# Nanobody variants against a Vibrio MarR family regulator

Target, a MarR family transcriptional regulator from Vibrio: MFESDKTKVRNLLVATRFGISASEMPTIIGVKQDKALKLINELKQEGEDIHSLGEGNNPEELVLYSIGEIEP

Starting nanobody (VHH): EVQLVESGGGLVQAGGSLRLSCAASGFTFDVRTEGWYRQAPGKQRVVVASITSTGTIAYSNSVKGRFTISRDNAKNTVYLQMNSLKPEDTAVYYCAKKTFWFDGGILQEAAYWGQGTQVTVSS

Predicted complex (target, then binder):
């Protein structure tokens, strides 16, 4: 079964306890950083409960994302 | 036993520099990411800089251009060179190593933290 990149990102963000940065997405699920950022924004606009930890919201900033609470 | 020990913190005037070290021991597994986090008084711990197992480096925007993360594999040590320090950089700095694996297709995670080193930047 073929999973879309959006589904891979969503499932990862649901599963993580510590949060995942866009820069980590290539290593974990094979989704490139810039695409991961676009997909995170789409999920947020679609009403997913995106949480973030870190400074800023720009693509070049280091931010940890999850769906649900992030364990510090 | 897995241990991470930070060192190199201290008191410095604004504009100054410090170099933090994170010595690791007891790790028998590959790590996904290594990084530096900081926690200022009354705030949540946030990521400052990270480096992946493939060498990809990322910084928070507030430190980009001033801080540099590096790794010495022979010493199993990660560094954070902090230049042009500002009072806003005052925090306890922690190094961390994170790993992941899949168990039956389900993400598993572990994170290991040092005890922290205080950095205080006076105006």
């Amino acid at each position: 079964m073929f999973e879309s990149d959006k589904t891979k990102v969503r499932n990862l963000l649901v599963a993580t306890r510590f949060g995942i940065s866009a820069s980590e997405m290539p290593t974990i699920i094979g989704v490139k950083q810039d695409k991961a950022l676009k997909l995170i924004n789409e999920l947020k606009q679609e009403g997913e409960d995106i949480h973030s930890l870190g400074e800023g919201n720009n693509p070049e900033e280091l931010v940890l994302y999850s769906i649900g609470e992030i364990e510090p | 036993e897995v241990q991470l020990v930070e060192s190199g913190g201290g008191l410095v005037q604004a504009g100054g520099s410090l170099r933090l070290s994170c010595a690791a021991s007891g790790f028998t597994f590959d790590v996904r990411t290594e990084g530096w986090y900081r926690q200022a008084p009354g705030k949540q711990r946030v990521v400052v800089a990270s480096i992946t197992s493939t060498g990809t480096i990322a910084y928070s925007n507030s430190v980009k251009g001033r801080f540099t993360i590096s790794r010495d594999n022979a010493k199993n040590t990660v560094y954070l060179q902090m230049n042009s320090l500002k009072p806003e950089d005052t925090a306890v700095y922690y190094c961390a190593k994170k790993t992941f694996w899949f168990d039956g297709g389900i993400l598993q995670e572990a994170a290991y933290w040092g005890q922290g080193t205080q950095v205080t930047v006076s105006s």

In the starting model, the binder's CDR3 lay against target L12, A15, T16, F18 and I28, while CDR1 met target E24. The framework and CDR2 covered a second patch that included target L53, E55, E61, L62 and L64. Numbering is sequential along each chain and follows no antibody scheme.

All structures and substitution effects came from computation, with no experimental measurement. Each variant was built on and compared with the parent, the best binder up to that point.

## 1. F100R+F102I

This CDR3 pair was predicted to be neutral, and the starting design remained the parent. Both phenylalanines had rested against target I28, which I102 only grazed. R100 instead contacted target I20, hydrogen-bonded to the G19 backbone and formed a salt bridge with E24. These polar interactions may have offset the lost aromatic packing.

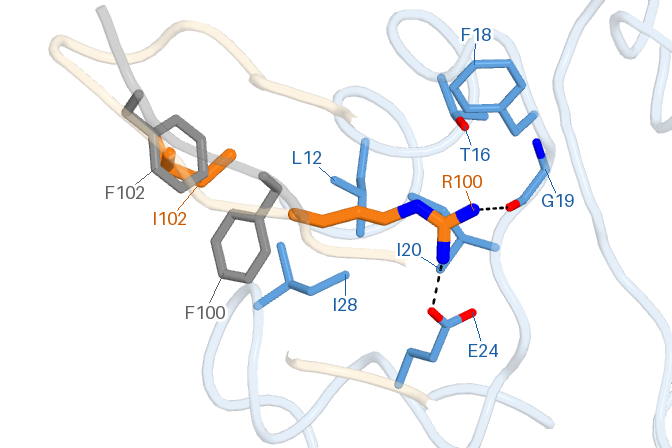
F100R+F102I, with old side chains in gray, new ones in orange and target residues, including G19, I20, E24 and I28, in blue. Each close-up shows one of several predicted models, with close polar atoms joined by dashes; only those that persist from model to model count as bonds in the text.

## 2. F100I+L107E

The prediction for these two CDR3 substitutions was deleterious. In the parent, F100 contacted target I28, and L107 lay against target L12, A15 and T16. The variant could not be placed reliably on the target. A carboxylate in that largely nonpolar patch was a plausible cause, but neither substitution was tested alone.

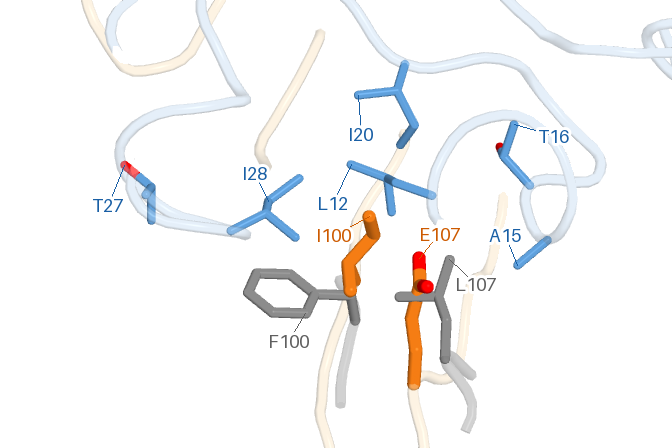
F100I+L107E with target L12, A15, T16 and I28.

## 3. T33N

T33N in CDR1 was predicted to be neutral and was not kept. Like threonine, asparagine lay against target E24 and hydrogen-bonded to it, suggesting that either small polar side chain could serve.

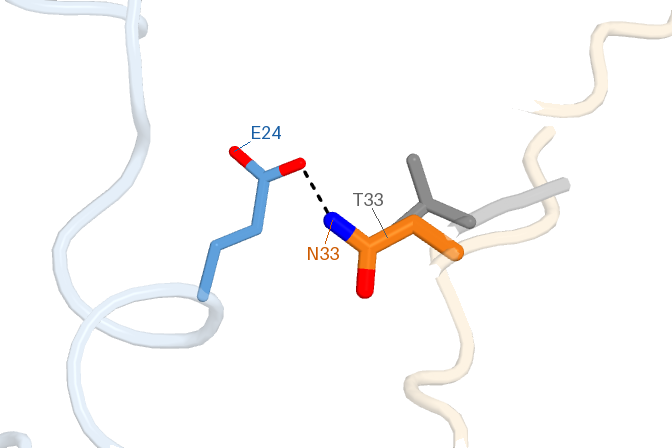
T33N beside target E24.

## 4. T33H+A111W

Together, these substitutions were predicted to be deleterious. The parent's T33 hydrogen-bonded to target E24, and A111 in CDR3 touched target F18. No dependable binding geometry emerged for the variant. Both replacements were larger and could have crowded the interface, although their effects could not be separated.

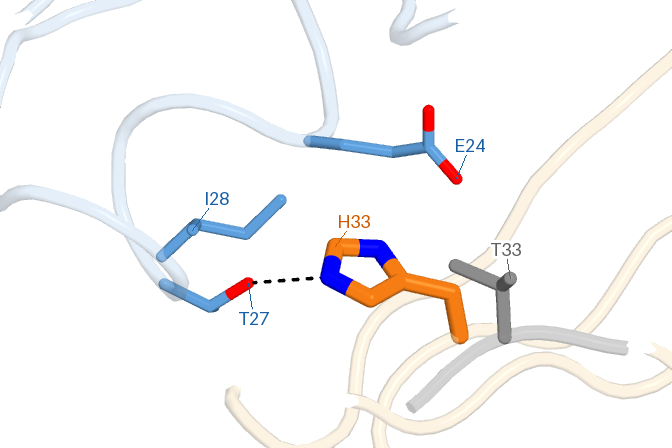
T33H with target E24, T27 and I28.

## 5. K98L

K98L in CDR3 was neutral in the prediction, leaving the parent unchanged. Lysine had only brushed target F18 and L64, and leucine made similarly marginal contact with F18. In this parent, the lysine apparently had few interactions to lose.

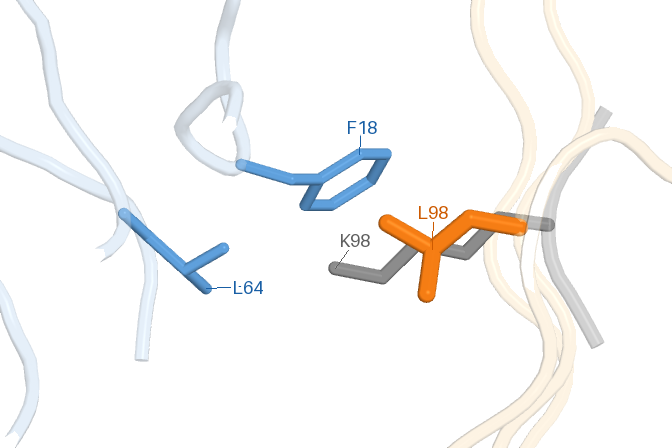
K98L with target F18 and L64.

## 6. A58G

This CDR2 substitution was predicted to be neutral and was set aside. Removing the alanine methyl group left only a glancing contact with target L62, so that small piece of packing seemed dispensable.

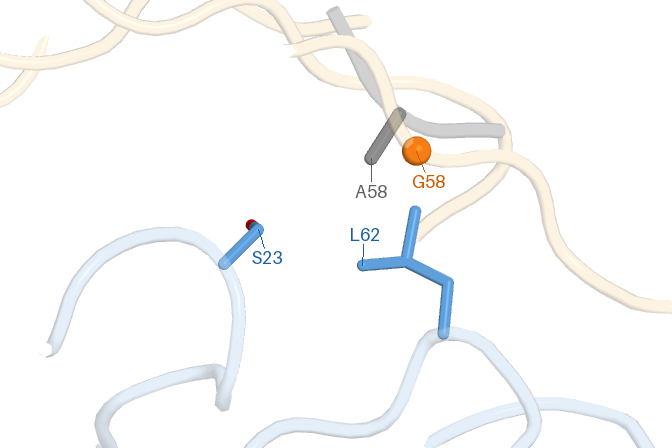
A58G with target S23 and L62.

## 7. K98Y

Tyrosine at binder position 98 was predicted to be deleterious. The lysine's contacts with target F18 and L64 had been faint, yet the variant yielded no trustworthy complex. Since leucine was tolerated, the bulky, rigid ring was a likelier cause than the loss of charge.

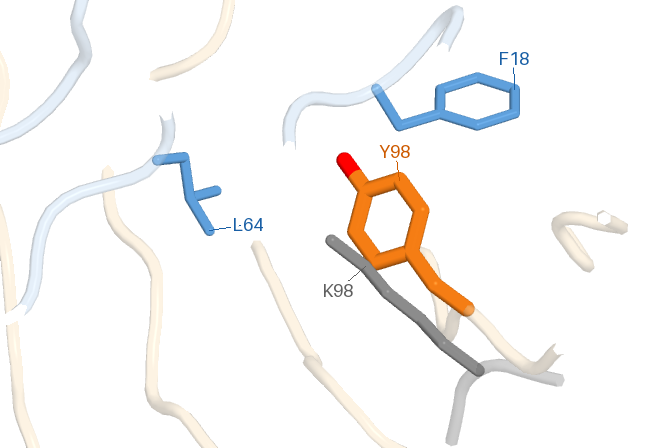
K98Y with target F18 and L64.

## 8. Y59N

The predicted effect of Y59N in CDR2 was neutral, and the parent stood. Y59 had shared a backbone-to-backbone hydrogen bond with target L62, whereas N59 scarcely reached that residue. Neither the bond nor the aromatic ring appeared essential.

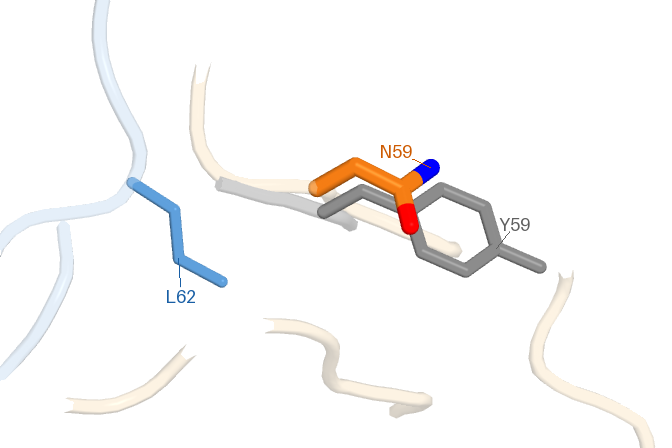
Y59N beside target L62.

## 9. F100V+E109Q

This CDR3 combination was predicted to be deleterious. F100 had contacted target I28, while E109 had lain against target T16 and F18 and hydrogen-bonded to T16 and the R17 backbone. The variant's placement was too uncertain to read contacts from. It shared a β-branched residue at position 100 with variant 2, hinting that this shape fitted poorly, but a second substitution confounded both cases.

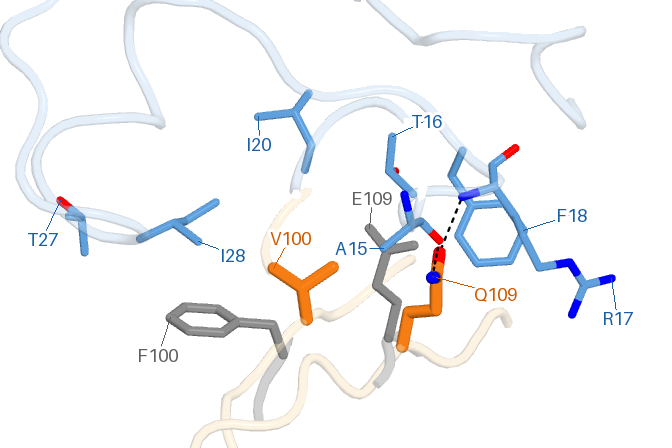
F100V+E109Q with target T16, R17, F18 and I28.

## 10. F102V

F102V was predicted to be neutral and was not carried forward. Phenylalanine had touched target I28, whereas valine made no persistent contact with the target. Along with variant 1, this suggested that the ring at this CDR3 position contributed little.

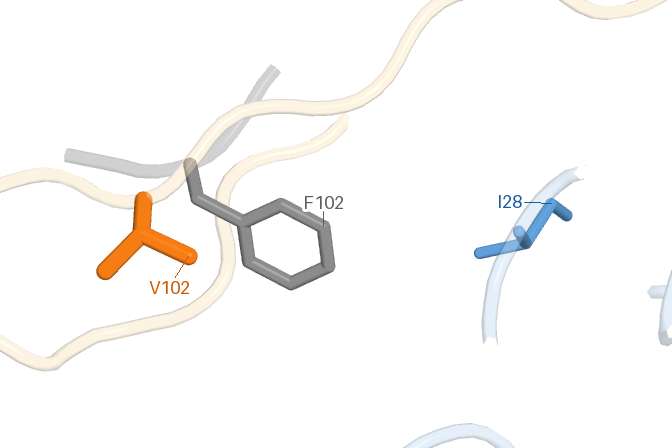
F102V with target I28.

## 11. T54D

T54D in CDR2 was predicted to be beneficial, and the variant became the parent. Threonine had only skimmed target T27, but aspartate settled against it, and nearby binder T52 gained contact with target E24. No salt bridge appeared for the new carboxylate, so the benefit may have come from closer seating of the loop.

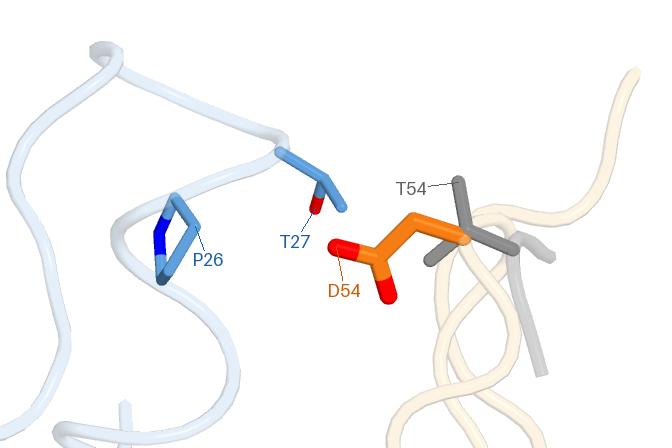
T54D with target P26 and T27.

## 12. V31I+E109A

This pair was predicted to be strongly beneficial, and both substitutions joined T54D in the parent. Position 31 in CDR1 had no stable target contact as either valine or isoleucine. In CDR3, E109 had hydrogen-bonded to target T16 and the backbone of R17 and F18. Alanine gave up those bonds and kept only the packing against F18.

Elsewhere, binder K98 gained packing against target F18, and binder T52 and S53 engaged target T27, the latter through a hydrogen bond. Binder D54, A58 and F100 lost contact with target T27, L62 and I20, respectively. Removing a carboxylate beside a hydrophobic ring may have lowered the cost of shedding water and let CDR3 resettle, though an indirect contribution from V31I could not be excluded.

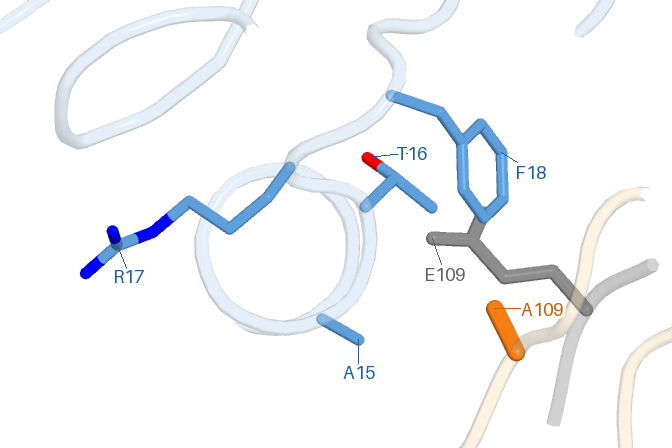
E109A with target A15, T16, R17 and F18.

## 13. K98T

K98T was predicted to be strongly deleterious. In this parent, K98 lay against target F18 and I20, donated a hydrogen bond to the G19 backbone and formed a salt bridge with E24. Threonine kept only the F18 contact, and the bond from binder S53 to target T27 also disappeared. The short, uncharged side chain presumably could not replace a lysine that was now far more engaged than at the start.

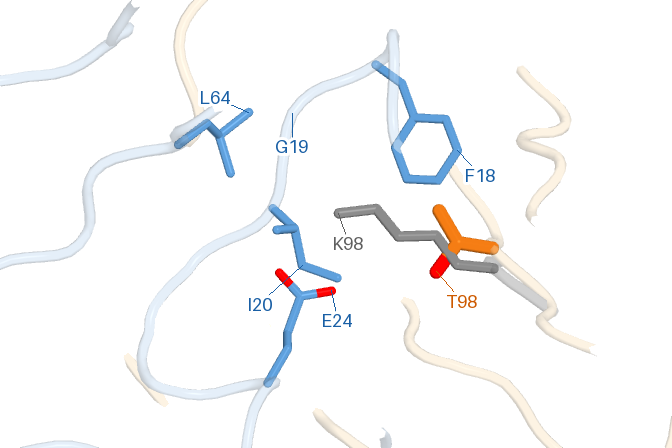
K98T with target F18, G19, I20 and E24.

## 14. K98Y

On the current parent, the prediction for K98Y was strongly deleterious. Tyrosine contacted target F18 but lost the lysine's interactions with G19, I20 and E24. Binder F100 regained target I20, while binder Q44, V46 and S53 lost contacts with target L53, G54 and T27, respectively. The ring could not supply a salt bridge and may also have shifted the wider interface.

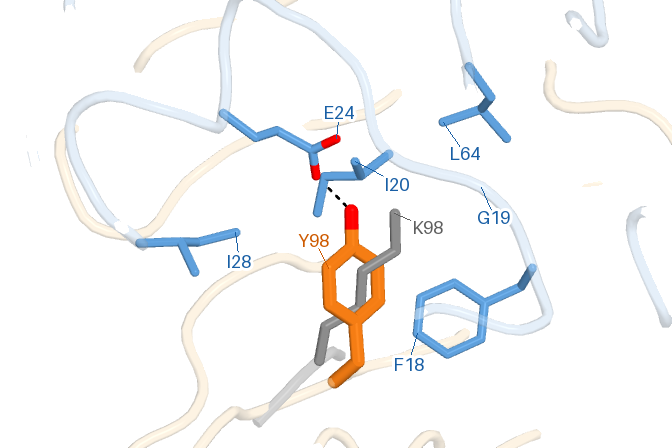
K98Y with target F18, G19, I20, E24 and I28.

## 15. A111I

A111I in CDR3 was predicted to be beneficial and was carried forward. Both residues contacted target F18, but isoleucine offered more nonpolar surface. Binder F100 gained packing against target F18 and I20, and binder K98 exchanged packing against target I20 for E24. The contacts of binder V46 with target G54 and binder S53 with target T27 were lost. A fuller hydrophobic cluster around F18 probably outweighed these losses.

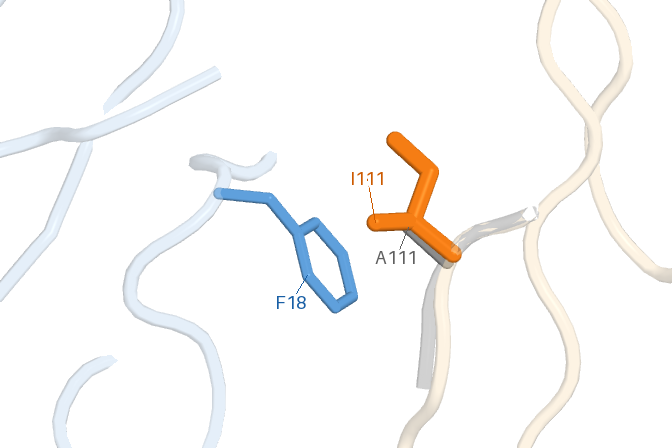
A111I beside target F18.

## 16. K98N

Asparagine at binder position 98 was predicted to be strongly deleterious, and the parent was retained. Lysine had contacted target F18, hydrogen-bonded to the G19 backbone and paired with E24. N98 came only marginally within reach of target F18 and I20, and binder F100 also lost its F18 contact. As with threonine, polarity apparently could not make up for lost length and charge.

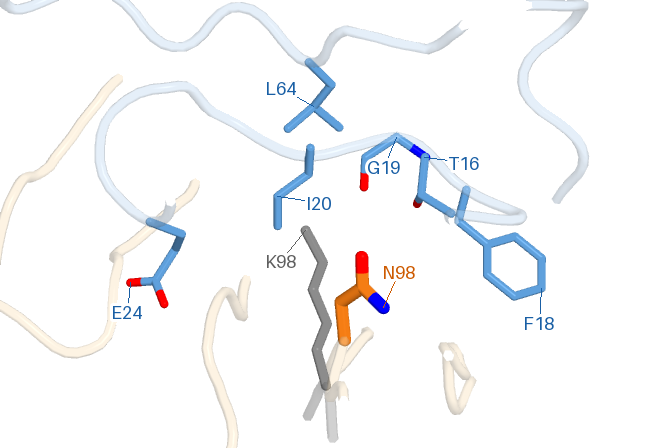
K98N with target F18, G19, I20 and E24.

## The best design and what the target favors

The best design was variant 15, carrying V31I+T54D+E109A+A111I. It was predicted to be far better than the start, and its interface was modelled with confidence.

Final sequence: EVQLVESGGGLVQAGGSLRLSCAASGFTFDIRTEGWYRQAPGKQRVVVASITSDGTIAYSNSVKGRFTISRDNAKNTVYLQMNSLKPEDTAVYYCAKKTFWFDGGILQAAIYWGQGTQVTVSS

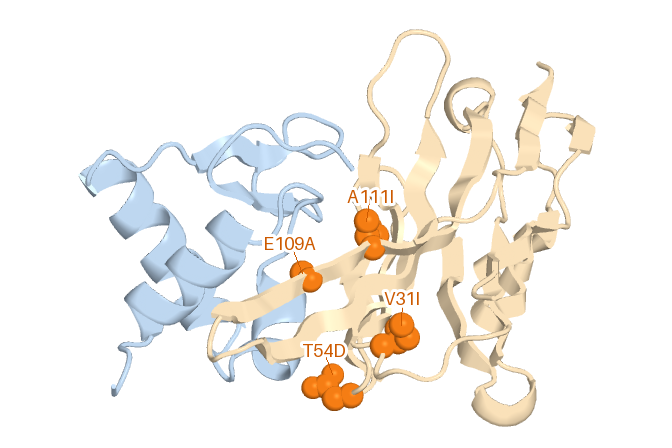
The final complex, with the target in pale blue, the binder in pale orange and the side chains of V31I+T54D+E109A+A111I as orange spheres.

The predictions favored a largely nonpolar CDR3 surface around target F18. This comprised isoleucine at binder position 111, alanine at 109 (tested only together with V31I) and F100, which also reached target L12, I20 and I28. Binder L107 added contact with target L12. Within this arrangement, they strongly favored a long, positive side chain at binder position 98, where lysine linked the target's G19 backbone and E24.

Around that core, the models favored aspartate at binder position 54 against target T27 and accepted a small hydrogen-bonding residue at 33 facing target E24. In the framework, R38, S60 and S62 engaged target E55, and V47 covered target L62 and L64, although these positions were never varied. Binder positions 58, 59 and 102 tolerated smaller residues in the starting design.

The predictions argued against tyrosine at binder position 98 in either background, and against short polar residues there once the salt bridge had formed. Less certainly, because the evidence came from pairs, they also disfavored isoleucine or valine at 100, glutamate at 107, and the combination of bulky rings at 33 and 111.